# Shaping a minibinder against a PTS EIIB domain

The target, a PTS EIIB type-3 domain-containing protein from Coriobacteriales, poses a problem of mixed chemistry. Its methionines, valines and alanines lie among hydroxyl and acidic groups, so a binder must cover nonpolar surface without stranding polar atoms away from water.

Target sequence: MKKVVVCCTMSVTSSLLVIKMREIIEQRGLDIDIEALPASDAVNEISNADLIMLAPMVSDAKEAFEGAGAKKVVVITSDNYLNYRASDVLDQAVLALDE

Starting binder, 87 residues: SAKLLREKFIEMIKKDGQRTINWLKKNGDEDDVEEFEKVVNKLVKELEEAPDDDEELIKLFKKAVEEFTRAYLKPFIRILKKMAKNN

Predicted complex (target, then binder):
Amino acid sequence: MKKVVVCCTMSVTSSLLVIKMREIIEQRGLDIDIEALPASDAVNEISNADLIMLAPMVSDAKEAFEGAGAKKVVVITSDNYLNYRASDVLDQAVLALDE
Amino acid sequence: SAKLLREKFIEMIKKDGQRTINWLKKNGDEDDVEEFEKVVNKLVKELEEAPDDDEELIKLFKKAVEEFTRAYLKPFIRILKKMAKNN
């Protein structure tokens, strides 16, 4: 089971994206646990998460998460995030997890 | 209705605002807390005073999320870097 955290400052927008991603994860039979967390909670998951995906509004925190020991950090593009392109974001997550 | 939408947007800003304030009290300085509280109070007041119009409320809420994020991100990055240095 791979653990993925989608990080934002307010949970509502990432929650909708993550709900859609979970539906696709189930449909594809992927062994991924995904959760939307505000940044303050995402800090507590740095050691446990296999991947942290940053919402575009918090992209400036990427180096700080990496310096704090995050295994892998990627930034979701504004286009994919704002248009709720869950399949594209999940593809990004799978590619990052396979590196 | 616009009344219900306004109430929901205010509730969301207050809830995430309080979570962030609690985190800043634990991990940041009094100045971090004071500055962020001013932003949350301003955003709530703007939504309270907005016209009863769904489109205007949605527009203001999107702007509020942006301002909320900008106000939090700088102290958040500073604090996270400090935590990493101490580990």
């Amino acid at each position: 089971m791979k653990k993925v955290v989608v990080c934002c400052t307010m949970s509502v927008t990432s929650s909708l994206l993550v709900i859609k991603m979970r539906e696709i994860i189930e449909q594809r039979g992927l062994d991924i646990d995904i959760e939307a967390l505000p940044a303050s909670d995402a800090v507590n998951e740095i050691s446990n998460a296999d991947l942290i995906m940053l919402a575009p509004m918090v992209s400036d925190a990427k180096e700080a998460f990496e310096g704090a020991g995050a295994k892998k950090v990627v930034v979701i593009t504004s286009d994919n995030y704002l248009n709720y392109r869950a399949s594209d974001v999940l593809d990004q997550a799978v590619l990052a997890l396979d590196e | 209705s616009a009344k219900l939408l306004r109430e929901k947007f205010i509730e969301m800003i207050k809830k995430d605002g309080q979570r962030t304030i609690n985190w800043l009290k634990k991990n940041g300085d009094e100045d971090d807390v004071e500055e962020f509280e001013k932003v949350v109070n301003k955003l709530v007041k703007e939504l309270e005073e907005a016209p009863d119009d769904d489109e205007e409320l949605i527009k203001l809420f999107k702007k509020a999320v942006e301002e909320f994020t900008r106000a939090y991100l700088k102290p958040f990055i500073r604090i996270l870097k400090k935590m990493a240095k101490n580990n």

All structures and effects on binding described here are computed, and none has been checked by experiment. Each variant is built on and compared with the working design, the best so far. Residues belong to the binder unless marked as the target's.

## The target's threonine–methionine loop

Asp16Glu + Phe68Asp + Thr69Val is predicted to impair binding severely. In the starting design, Asp16 on helix 1 touches target Met10. On helix 3, Phe68 covers target Thr9 and Met10, while Thr69 hydrogen-bonds to target Thr9 and lies against target Met57. The variant cannot be placed reliably, plausibly because it trades an aromatic ring for a charge and also loses a bonding hydroxyl.

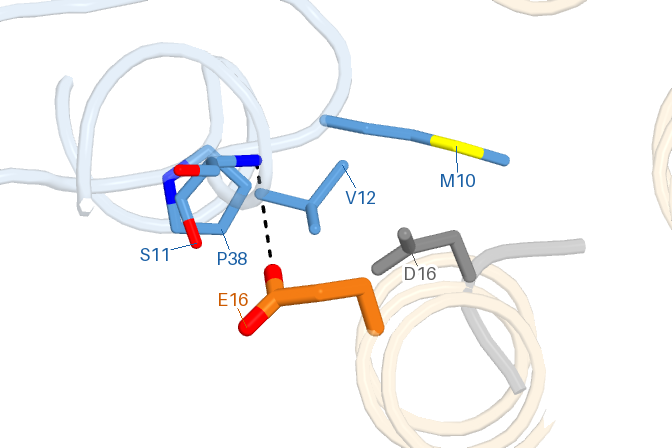
Asp16Glu near target Met10, Ser11, Val12 and Pro38, with the old side chain gray, the new one orange and target residues blue. Here and below, any dashes link polar atoms that lie close in one sampled model; the description keeps to bonds found in a majority of the models.

Phe68Leu + Ala84Ser ranks lower. Leucine only grazes target Met10 and loses target Thr9, whereas Ser84, near the end of helix 3, keeps alanine's contact with target Ala68. The contacts suggest that leucine lacks the ring's reach, though serine may contribute to the decline.

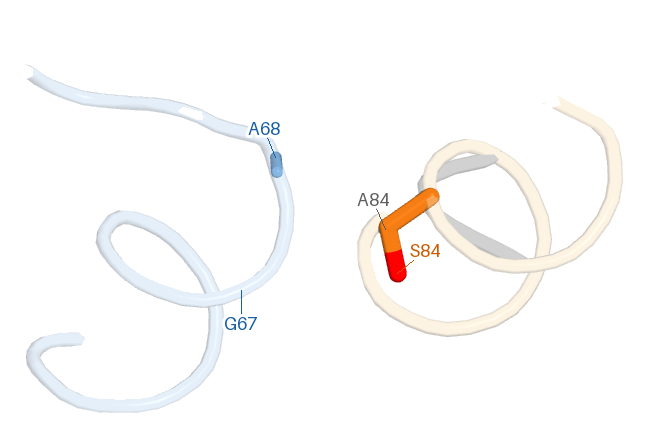
Ala84Ser beside target Gly67 and Ala68.

With Arg6Lys + Thr69Asp, the modelled interface deteriorates, and the binder's placement becomes uncertain. Arg6 on helix 1 has no lasting target contact. Thr69, however, sits against target Thr9 and Met57, where a carboxylate would probably be costly to bury.

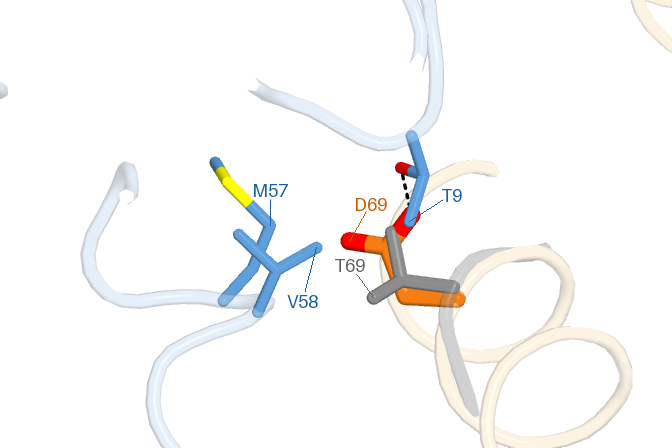
Thr69Asp with target Thr9, Met57 and Val58.

## The target's helical face and its borders

Phe9Tyr + Trp23Phe + Met83Ile is predicted to improve binding. On helix 1, position 9 stays off the target, while Phe23 keeps tryptophan's contact with target Ser40 and adds target Val43. On helix 3, Ile83 brushes target Val43, as methionine does, and also target Ala68, whose backbone gains a hydrogen bond from Asn87. The smaller ring may fit better, but the effects cannot be separated. All three substitutions enter the working design.

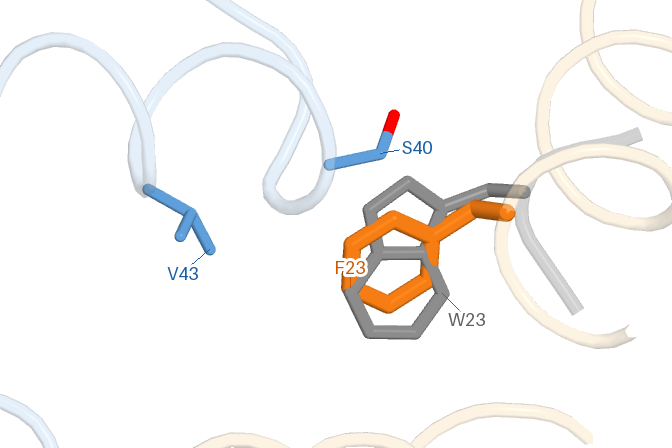
Trp23Phe beside target Ser40 and Val43.

Phe61Trp + Phe68Val + Tyr72Thr + Ile83Lys ranks far lower and yields no dependable complex. Helix 3 loses the rings at 68 and 72, which together cover target Thr9, Met10 and Ala39. It also gains bulk near target Met10 and a charge near target Val43, and any of these changes could be responsible.

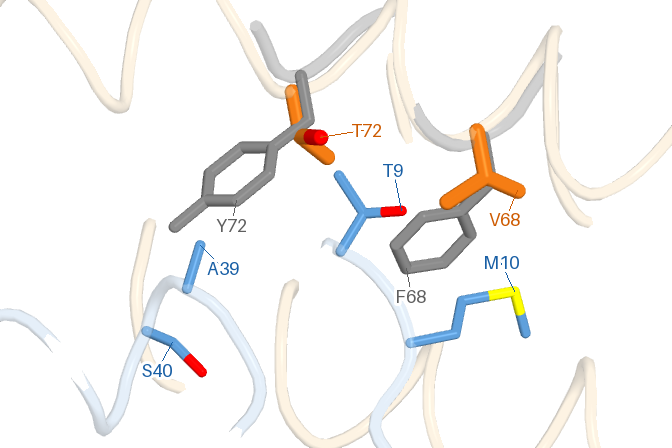
Tyr72Thr and Phe68Val with target Thr9, Met10, Ala39 and Ser40.

Under Arg19Asn + Ala84Leu, the modelled interface deteriorates sharply. Arg19 on helix 1 lightly touches target Ser11, Pro38, Ser40 and Asp41, and Ala84 nestles against target Gly67 and Ala68. Asparagine may be too short or leucine too bulky, but there is no trustworthy pose to tell which.

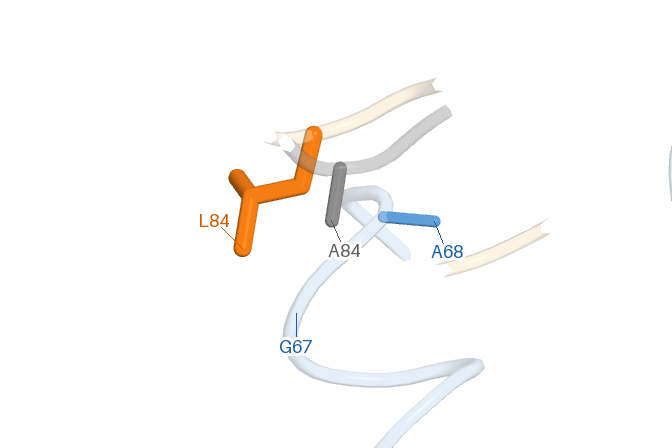
Ala84Leu next to target Gly67 and Ala68.

Arg19Ala + Phe61Asn + Leu73Val + Leu80Glu is predicted to impair binding greatly, leaving no clear binding mode. In the working design, Leu73 meets target Val58, and Leu80 rests among target Val43, Ala64 and Phe65. Glutamate probably suits that nonpolar patch poorly, and the lighter contacts of Arg19 and Phe61 are also at risk.

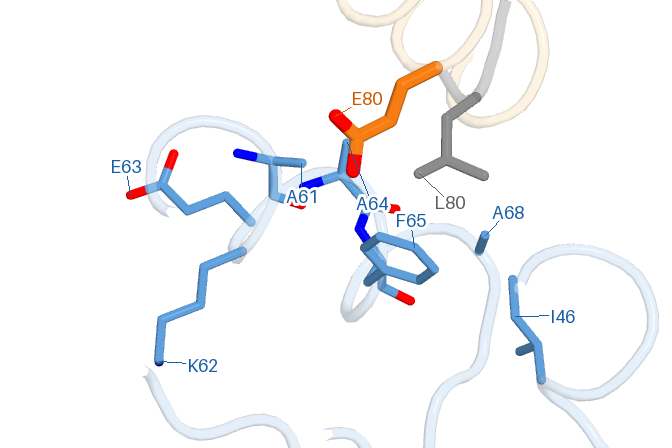
Leu80Glu, overlaid on the earlier design's pose, near target Ile46, Ala64, Phe65 and Ala68.

Phe68Val + Leu73Phe + Phe76Met + Leu80Arg ranks much lower, and its position on the target is unresolved. These substitutions remake the nonpolar face of helix 3. Among other changes, they remove the Phe76 ring from target Ala39, Val43, Ala61 and Phe65 and put a charge at 80. Both signs of charge there now accompany large losses, though neither is tried alone.

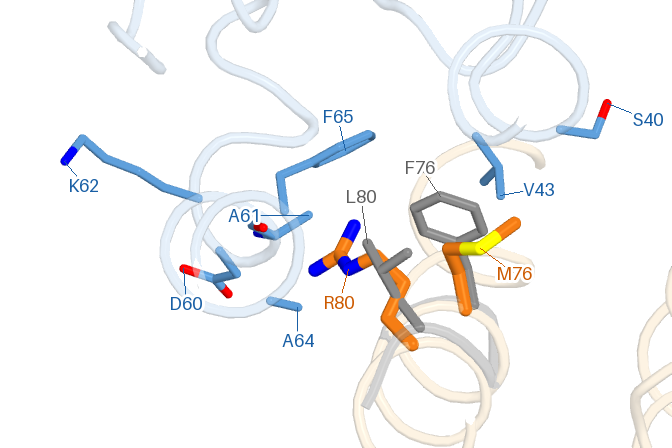
Leu80Arg and Phe76Met, overlaid on the earlier design's pose, with target Val43, Ala61, Ala64 and Phe65.

## The rim and the supporting scaffold

The modelled interface improves with Glu30Pro + Ala84Gly, and both are carried forward. Position 30 on helix 2 makes no steady target contact before or after, and glycine touches target Gly67 and Ala68 more lightly than alanine. The contacts do not explain the gain, although proline and glycine both alter backbone preferences.

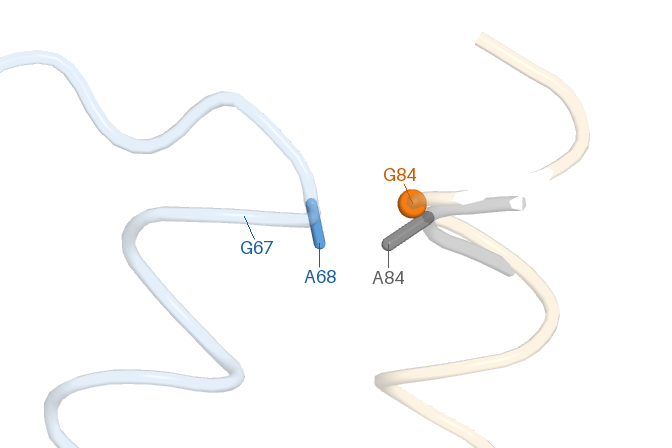
Ala84Gly beside target Gly67 and Ala68.

Asn41Asp + Glu49Asp leaves predicted binding essentially unchanged and is not kept. Both helix 2 positions remain off the interface, and a new contact between Val65 and target Thr13 brings no evident benefit.

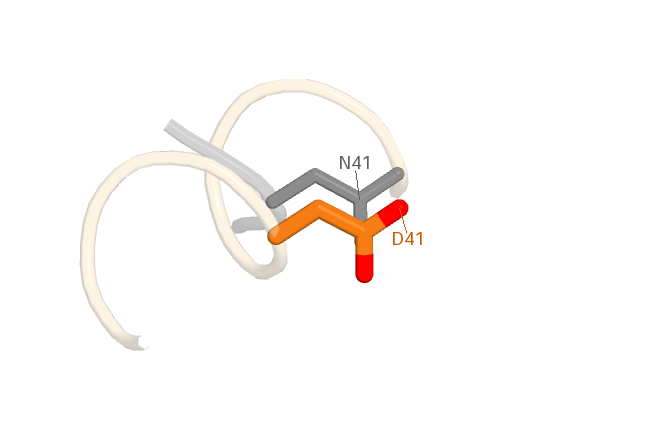
Asn41Asp, with no target residue close enough to draw.

## Around target Ala39 and Ser40, and the helices behind

Asp16Ser + Glu35Asp + Tyr72Phe + Lys81Arg ranks higher and becomes the working design. Ser16 still meets target Met10, position 35 stays out of contact, and Arg81 skims target Ala64 as lysine does. Phe72 keeps target Ala39 but gives up tyrosine's contact with target Thr9 and its hydrogen bond to the backbone of target Ser40. No new contact accounts for the gain, but losing a hydrogen bond evidently need not lower a design's rank.

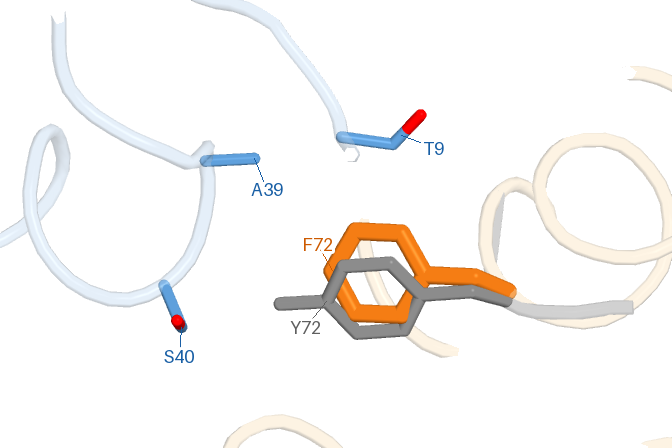
Tyr72Phe with target Thr9, Ala39 and Ser40.

Glu49Asp + Ala64His ranks about level, so the working design stands. Neither position, on helices 2 and 3 respectively, engages the target with either side chain.

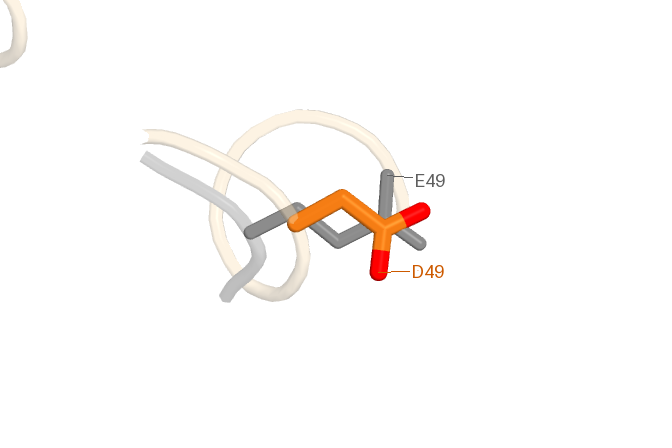
Glu49Asp, with no target residue within drawing range.

Glu66Tyr + Phe72Tyr + Phe76Val + Ile83Met is predicted to impair binding strongly. Tyr66 loses glutamate's faint contact with target Met57, and position 83 shifts from target Ala68 to target Val43. Tyr72 hydrogen-bonds to target Ala39 and Ser40. Val76 touches those same residues but lacks phenylalanine's contacts with target Val43, Ala61 and Phe65. One reading is that added hydrogen bonds cannot repay the lost nonpolar packing.

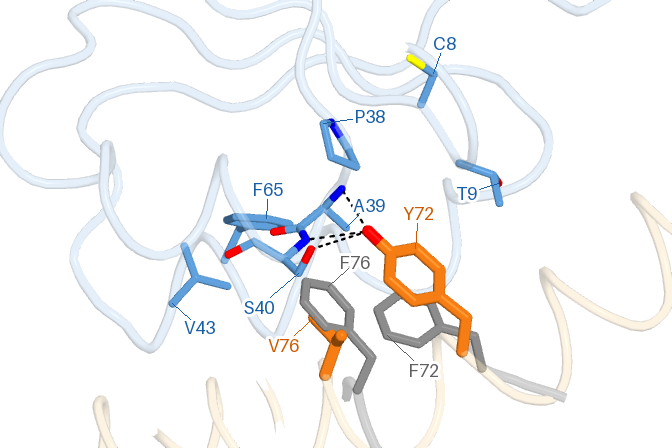
Phe72Tyr and Phe76Val among target Thr9, Ala39, Ser40, Val43 and Phe65.

With Arg19Ala + Phe76Val, the modelled interface deteriorates markedly. Ala19 loses arginine's packing against target Pro38 and only grazes target Ser40, while Val76 holds no steady contact. This second large loss involving Val76 suggests that the ring matters, although shortening Arg19 also recurs in poor variants.

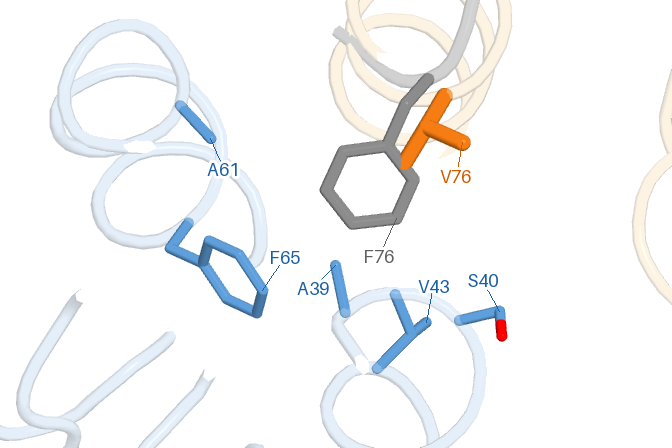
Phe76Val with target Ala39, Ser40, Val43, Ala61 and Phe65.

Asn41Asp + Ile58Gly makes little difference to predicted binding and is set aside. Neither position has a steady target contact before or after. Glycine often destabilizes helices, but no such cost is apparent at this spot on helix 3.

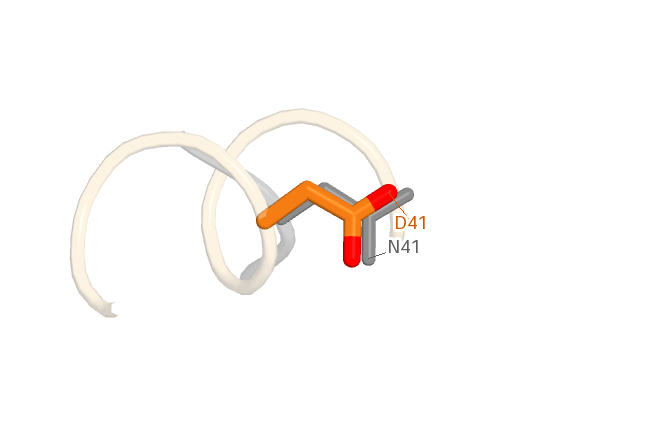
Asn41Asp, with no target residue near enough to show.

Thr20Asp + Asn41Asp is predicted to improve binding, and both join the working design. On helix 1, Asp20 accepts a hydrogen bond from target Ser40, where threonine has no steady contact. Arg19 now bonds to that serine and to the backbone of target Thr9, and Glu66 settles against target Met57. Meanwhile, Phe72 loses target Ala39 and Phe76 loses target Ala61. Binder Asp41 stays off the interface and appears in two neutral variants, which points toward the new polar network, though Thr20Asp is never tried alone.

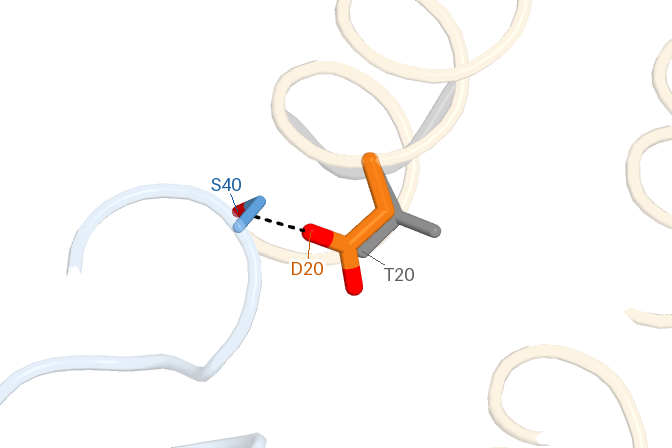
Thr20Asp beside target Ser40.

## Between target Met10 and Met57

Val65Trp + Thr69Leu ranks lower. Val65 lightly touches target Met10 and Met57, whereas tryptophan leans on the former alone. Leu69 keeps threonine's packing partners but cannot hydrogen-bond to target Thr9. That target residue also loses its bond from Arg19 and its contact with Phe68, and Met12 leaves target Val12. The extra bulk, the missing hydroxyl or both may disturb the fit.

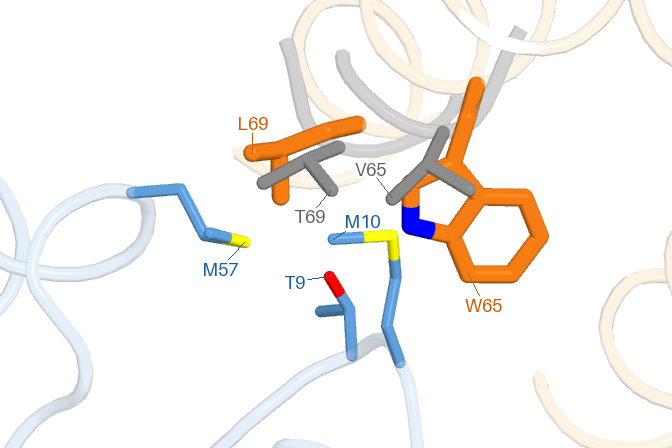
Thr69Leu and Val65Trp with target Thr9, Met10 and Met57.

## The whole interface

The best design overall is the one formed by adding Thr20Asp + Asn41Asp, and it ranks far higher than the start. In full, it carries Phe9Tyr + Asp16Ser + Thr20Asp + Trp23Phe + Glu30Pro + Glu35Asp + Asn41Asp + Tyr72Phe + Lys81Arg + Met83Ile + Ala84Gly.

Final sequence: SAKLLREKYIEMIKKSGQRDINFLKKNGDPDDVEDFEKVVDKLVKELEEAPDDDEELIKLFKKAVEEFTRAFLKPFIRILRKIGKNN

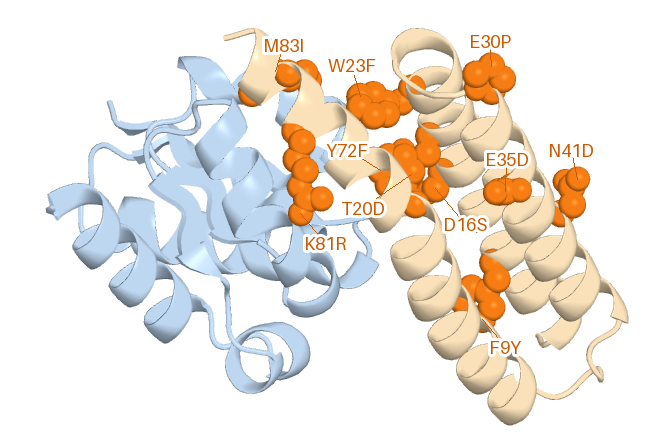
The final complex, with the target pale blue, the binder pale orange and side chains that differ from the start as orange spheres.

The predictions favor a largely nonpolar face on helix 3: an aromatic Phe68 over target Thr9 and Met10, an aromatic Phe76 against target Ala39, Val43 and Phe65, and aliphatic Leu73, Ile77 and Leu80 alongside. Position 69 appears to want threonine, which both packs and hydrogen-bonds. On helix 1, they favor polar Arg19 and Asp20 around target Ser40, flanked by nonpolar Met12 and Phe23.

The changes to avoid are removing the rings at 68 or 76, placing charges at 68, 69 or 80, shortening Arg19, and adding bulk at 84. Because every variant combines substitutions, these preferences remain inferences about individual positions.